Engineer: The target is a nucleotidyltransferase from Flavobacterium: MENQDIRWKQRFQHFVNAFKQLKNAKQLKSERAFTELELQGVIQAFEVSQELSWKVMKDFLEEQGKTDLFGSKNAVKEAFNVGLILNGEIWLEMIKSRNITSHIYDQTEVLAILEIILNDYFPVFIGFEEKMKTYL

The starting nanobody, numbered sequentially along its chain, is: QVQLQESGGGLVQAGGSLRLSCAASGSIISESLMTWYRQAPGKQREWVATMVPSGSTHYASSVEGRFTLSRDNAKNTVYLQMNSLKPEDTAVYYCNLIDPSGSYWGQGTQVTVSS

Analyst: All structures and all gains or losses in binding are computed predictions, unconfirmed by experiment.

Engineer: What does P53R in the binder's CDR2 do?

Analyst: Predicted binding is far weaker. P53 rests against target K96, whereas the arginine candidate has no reliable binding pose. Placing a long, positive side chain beside a lysine may be the problem.

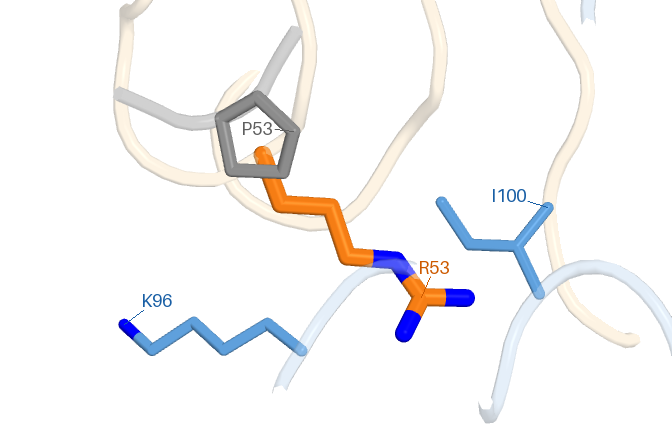
P53R is shown near target K96 and I100, with the old side chain gray, the new one orange and target residues blue. Each close-up shows one of several predicted models, with close polar atoms joined by dashes; the text goes by what most predictions agree on, which may be fewer bonds.

Engineer: What about S54G/S56Q in the same loop?

Analyst: The predicted effect is neutral, so the starting design remains the parent. Glycine gives up the hydrogen bond and packing between S54 and target E93, while Q56 leans against that glutamate, which S56 only grazes. The two changes may offset each other.

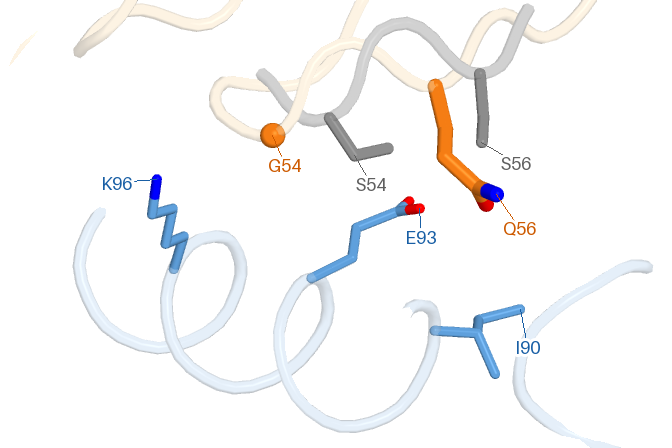
S54G/S56Q is shown with target I90, E93 and K96.

Engineer: And T35K/I98Y/D99T, across CDR1 and CDR3?

Analyst: That scores far below the parent. Binder I98 normally sits against target I100 and E109, while T35 and D99 just brush target A112 and H103, respectively. The candidate cannot be placed with confidence, so contacts do not reveal which mutation is responsible.

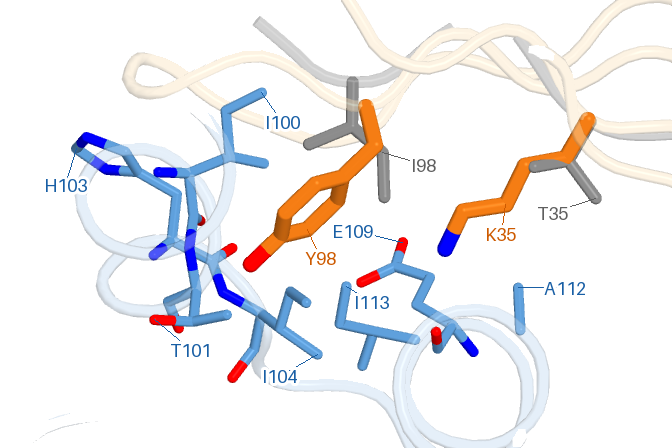
T35K and I98Y are overlaid on the parent's pose near target I100, E109 and A112.

Engineer: How does S54G/H58R in CDR2 fare?

Analyst: It is predicted to bind more tightly and becomes the parent. The hydrogen bond from H58 to target D120 gives way to an arginine salt bridge, and R58 lies along target E115, I116 and N119. G54 again loses the bond to target E93. Elsewhere, binder E31 pairs with target K96, and L33 and T35 gain packing against target I113 and A112. Arginine plausibly suits this acidic patch, though its effect is not isolated.

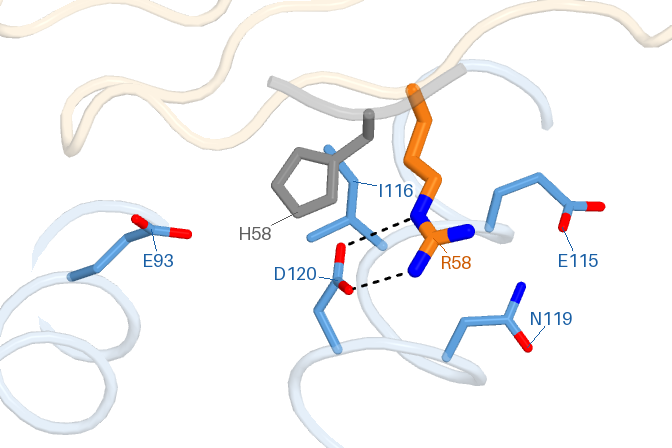
H58R is shown with target E115, I116, N119 and D120.

Engineer: What happens with G55F, also in CDR2?

Analyst: The predicted effect is positive, and the mutation is carried forward. G55 hardly reaches target E93, but F55 packs against target E89, and the backbones of binder residues 55 and 56 both hydrogen-bond to E93. The benefit could come from the ring, the loop's placement or both.

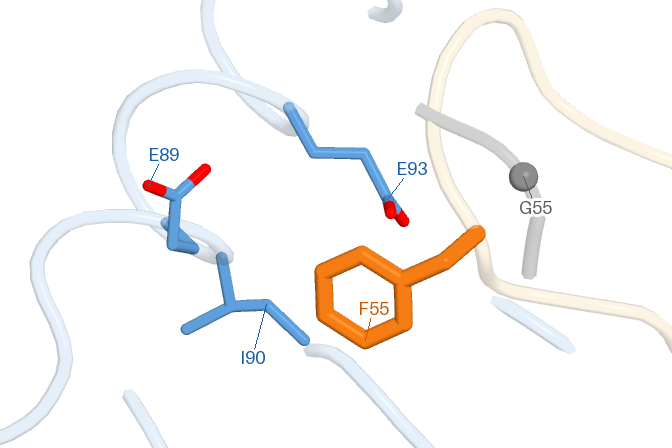
G55F is shown beside target E89, I90 and E93.

Engineer: What about V52I in CDR2 with S101Y in CDR3?

Analyst: V52I/S101Y is expected to reduce affinity. I52 meets target E93 and I116 just as valine does, and Y101 finds no lasting partner where serine skims target H103. Despite gains that include a salt bridge from R58 to target E93, both backbone bonds to E93 disappear, as does the bridge from E31 to target K96. Those losses may outweigh the gains.

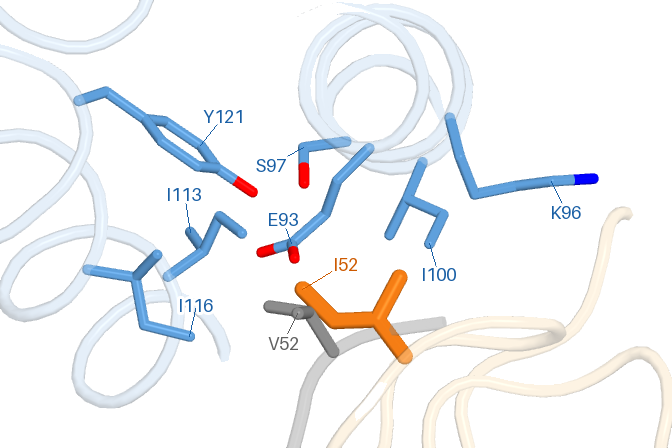
V52I is shown among target E93, S97 and I116.

Engineer: And I29T/E31D/V52L, spanning CDR1 and CDR2?

Analyst: Predicted binding is stronger, making this the new parent. Locally, little changes: position 29 still has no stable contact, D31 keeps the salt bridge to target K96, and L52 keeps target E93 and I116. Framework Y37 gains contacts with target E109 and L111, and W47 with target I116, while the backbone bonds to E93 go. The binder may be seated differently, but no single mutation can take the credit.

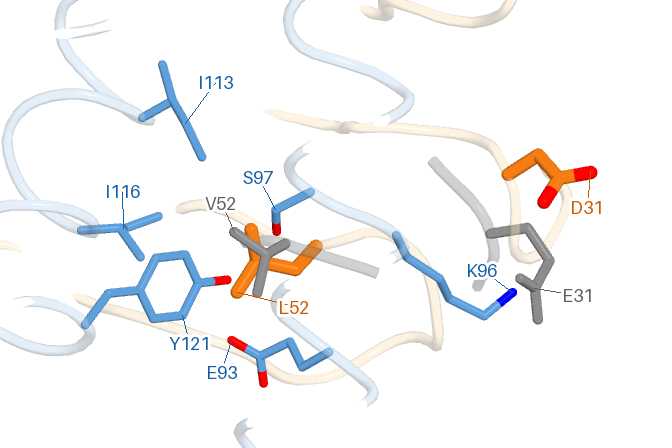
E31D and V52L are shown with target E93, K96 and I116.

Engineer: What does I98L in CDR3 do?

Analyst: It scores below the parent. Leucine retains target I100 and H103 but trades E109 for I104, and binder W105 loses its hydrogen bond and packing with target E109. The two side chains are isomers, so shape appears to matter here.

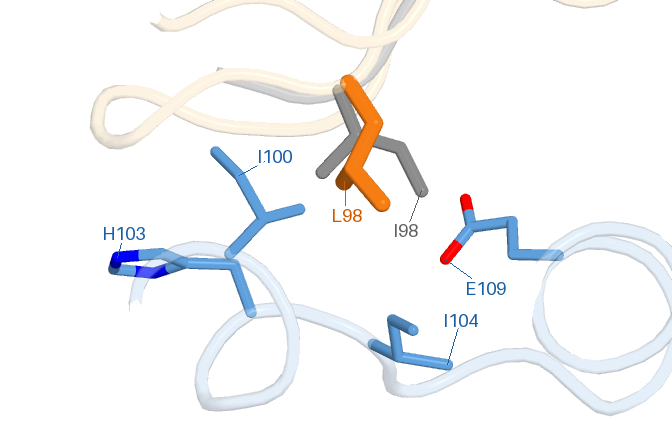
I98L is shown with target I100, H103, I104 and E109.

Engineer: How about T50F/P53W/R58I, all in CDR2?

Analyst: The predicted effect is strongly negative, with no dependable pose. In the parent, T50 touches target I116, P53 touches target K96, and R58 forms salt bridges with target E93 and D120. Isoleucine cannot make those bridges, and two large rings may crowd the interface.

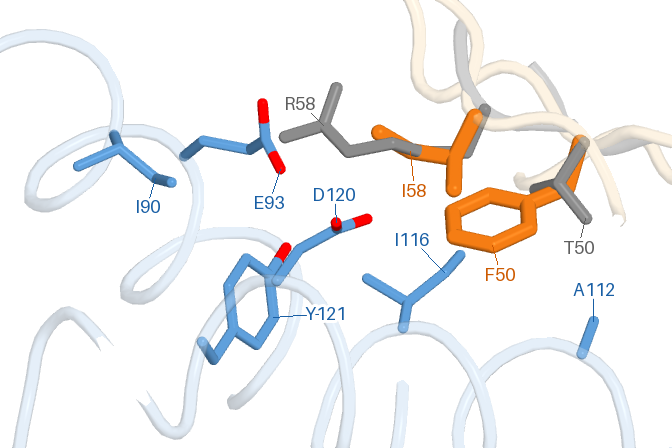
T50F and R58I are overlaid on the parent's pose near target E93, I116 and D120.

Engineer: What comes of L33W/T35M/P100S in CDR1 and CDR3?

Analyst: It is predicted to bind far more weakly. W33 extends beyond leucine's contact with target I100 to reach I113 and I116 and hydrogen-bond to S97, and the S100 backbone bonds to target H103. However, M35 largely loses target A112, and framework Y37 and W47 lose contacts with target E109, L111 and E115. Added bulk may make local contacts at the framework's expense.

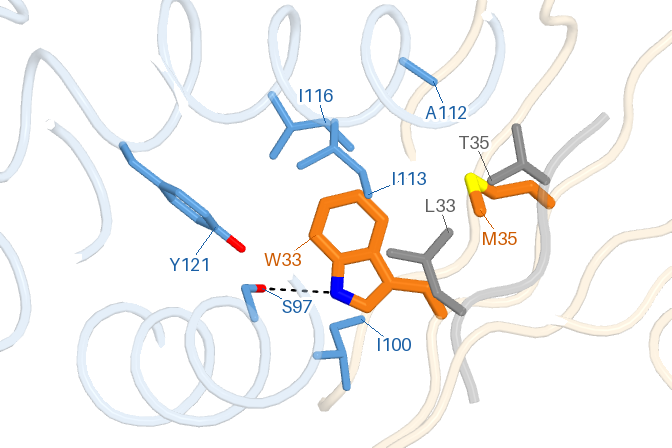
L33W and T35M are shown with target S97, I100, A112 and I113.

Engineer: And R58E/I98V/S103H in CDR2 and CDR3?

Analyst: This is expected to reduce affinity sharply, and no trustworthy pose emerges. Each mutation is suspect: R58E puts a negative charge where arginine pairs with target E93 and D120, I98V shortens a side chain lying against target I100, and S103H replaces a serine bonded to target E109.

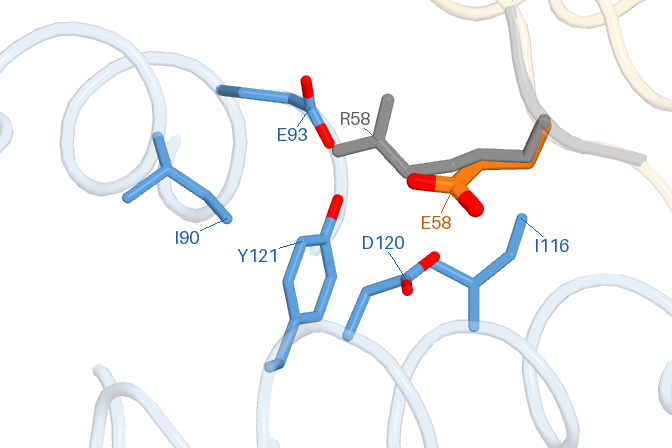
R58E is overlaid on the parent's pose near target E93, I116 and D120.

Engineer: What does S56R in CDR2 do on its own?

Analyst: It is expected to enhance affinity and joins the parent. Serine hydrogen-bonds to target E93, whereas arginine forms salt bridges with both E93 and D120 and rests on target I90. Binder R58 gives up its bridge to E93, and W47 and T50 lose packing against target I116, while binder P100 gains contacts with target I100 and H103. Reach combined with positive charge probably suits this pair of acids.

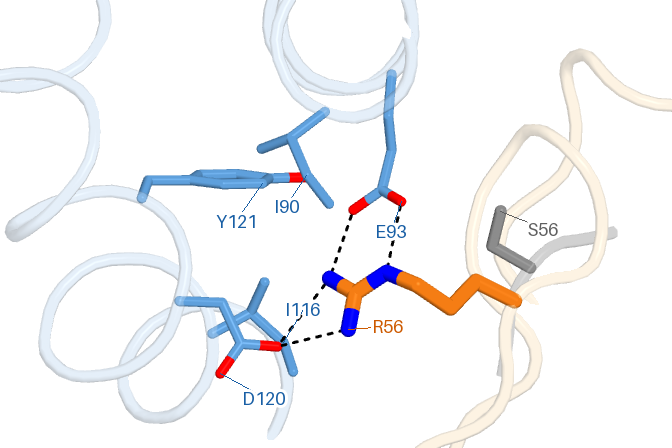
S56R is shown with target I90, E93 and D120.

Engineer: What about S30D/M34V/F55G in CDR1 and CDR2?

Analyst: Predicted binding is essentially unchanged, and the parent stays. D30 loses serine's hydrogen bonds to target K96, while positions 34 and 55 have no persistent contact before or after. F55 no longer packs against the target in this parent, which may explain why it can go despite its earlier predicted benefit.

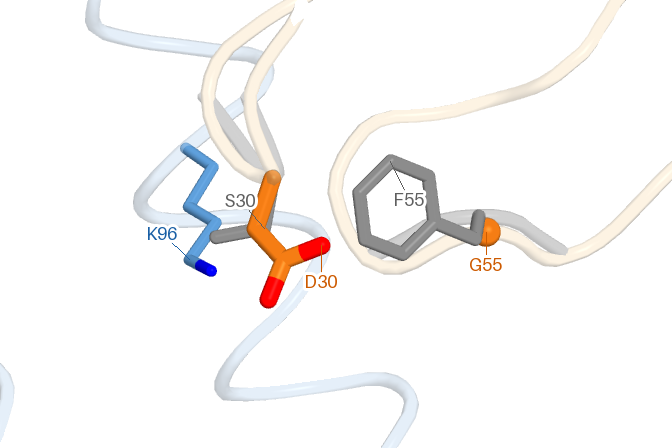
S30D and F55G are shown with target K96.

Engineer: How does S30Y/T35L/P100F in CDR1 and CDR3 compare?

Analyst: It scores far below the parent. Y30 drops the hydrogen bonds to target K96 and L35 only grazes target A112, although F100 preserves the backbone bond to target H103. Framework Y37, R45 and W47 lose packing against target L111, T108 and E115, respectively. Again, larger side chains may be unseating the framework.

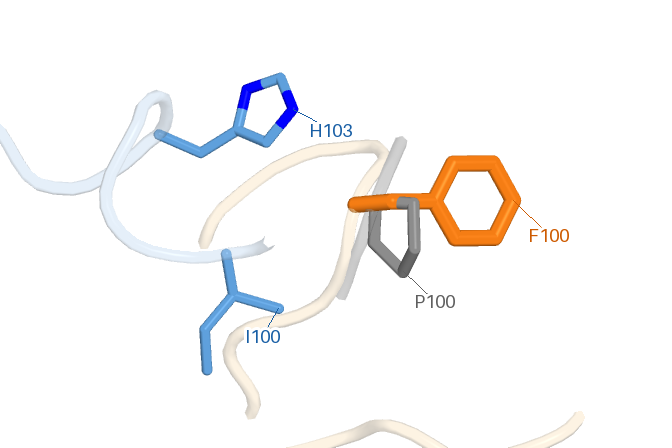
Binder P100F is shown beside target I100 and H103.

Engineer: And I98M/P100Y/G102V, all within CDR3?

Analyst: The predicted effect is negative. M98 keeps isoleucine's partners, and position 102 remains marginal. Y100 meets target N99 but forfeits proline's packing against target I100 and its backbone bond to target H103. Binder L33 also loses target I100, so poorer coverage of that hydrophobic residue is a plausible cause.

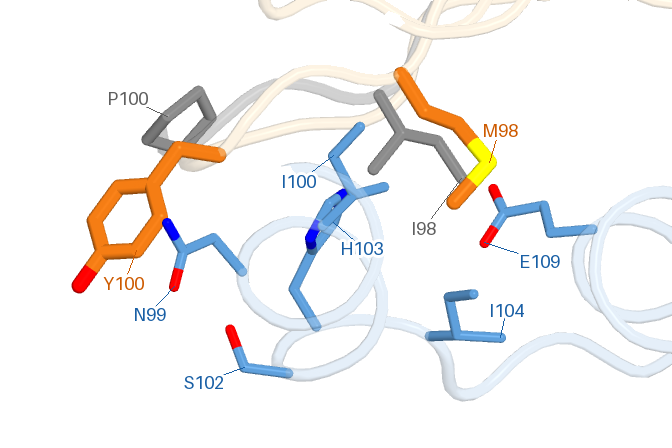
I98M and P100Y are shown with target N99, I100, H103 and E109.

Engineer: What happens with R56K/S103W?

Analyst: Predicted binding is much weaker, and the pose is too uncertain to read. Lysine keeps the charge but may not span target E93 and D120 as arginine does. Tryptophan puts a large ring where serine hydrogen-bonds to target E109. Either or both could be responsible.

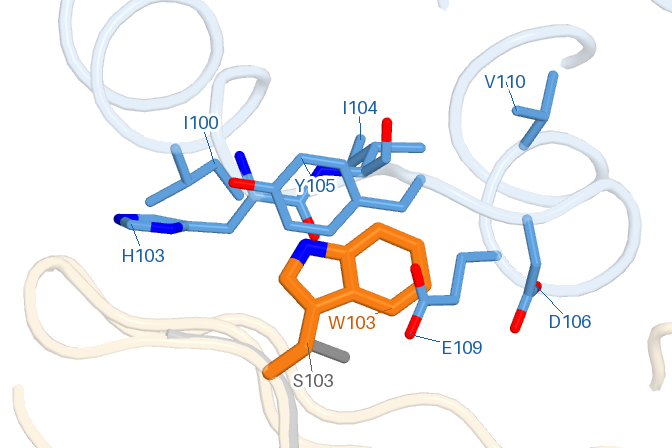
Binder S103W is shown near target H103, I104 and E109.

Engineer: What about R56Y alone?

Analyst: The candidate is predicted to bind far more weakly. Tyrosine lies against target E93 but loses both salt bridges and the contact with target I90, and binder S30 loses a hydrogen bond to target K96. This suggests that aromatic packing cannot replace charge pairing here.

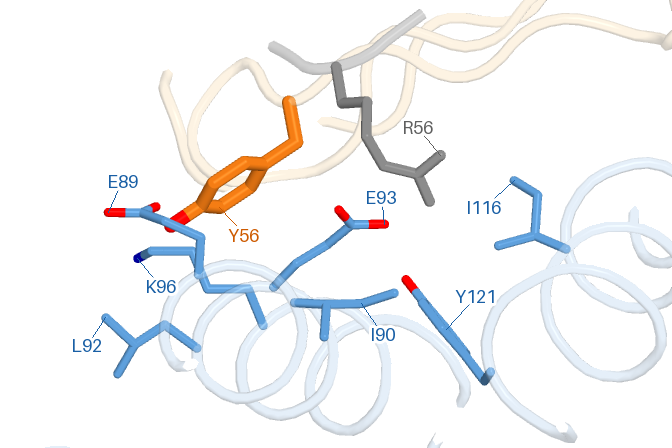
R56Y is shown with target I90, E93 and K96.

Engineer: And T35F/P53H/G102H, with a mutation in each CDR?

Analyst: The predicted effect is strongly negative. H53 keeps proline's contact with target K96, adds target E93 and hydrogen-bonds to target S97. F35 still meets target A112, and H102 scarcely reaches target H103. Yet binder Y37, W47 and R58 lose packing against target L111, E115 and I116, so the new bonds seem not to repay a looser fit along that helix.

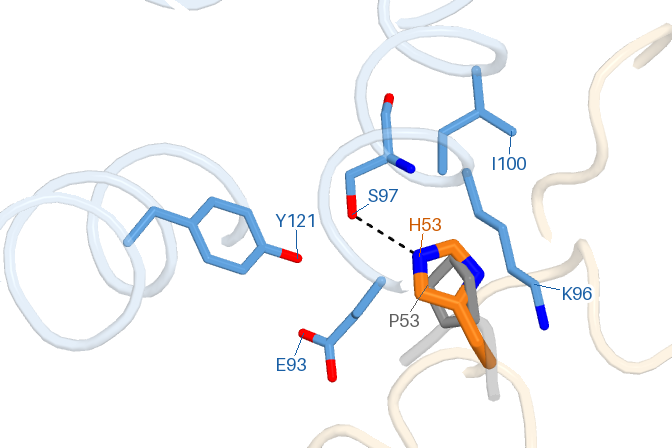
P53H is shown with target E93, K96 and S97.

Engineer: Which design comes out best overall?

Analyst: The S56R candidate, which carries I29T/E31D/V52L/S54G/G55F/S56R/H58R. Its predicted binding is far stronger than the starting design's, and its interface is modelled with confidence. Its sequence is: QVQLQESGGGLVQAGGSLRLSCAASGSITSDSLMTWYRQAPGKQREWVATMLPGFRTRYASSVEGRFTLSRDNAKNTVYLQMNSLKPEDTAVYYCNLIDPSGSYWGQGTQVTVSS

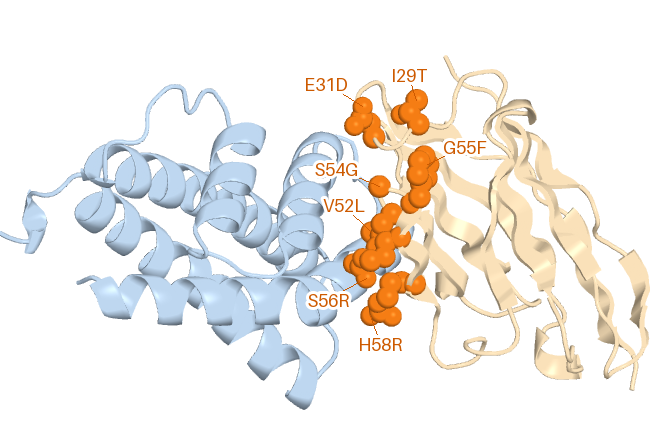
The final complex is shown with the target pale blue, the binder pale orange and side chains that differ from the start as orange spheres.

Engineer: So what does this target want from a binder?

Analyst: The predictions favor arginines at binder positions 56 and 58, facing target E93, E115 and D120. They also favor moderately sized hydrophobic residues: binder L52 against target I116, P53 against target K96, and L33, I98 and P100 around target I100, with isoleucine preferred to leucine at 98. Small polar residues fill out the fit, with binder T35 on target A112 and S103 bonded to target E109. Framework Y37, R45, W47 and W105 hold the target helix from T108 to E115, while binder positions 30 and 55 appear more tolerant.

The predictions argue against arginine at 53 and tyrosine at 56. Removing the positive charge at 58 or enlarging 35 or 103 also looks unfavorable, though that evidence comes only from combined mutations. More generally, they disfavor bulky replacements that gain local contacts while loosening the framework's hold on the target helix.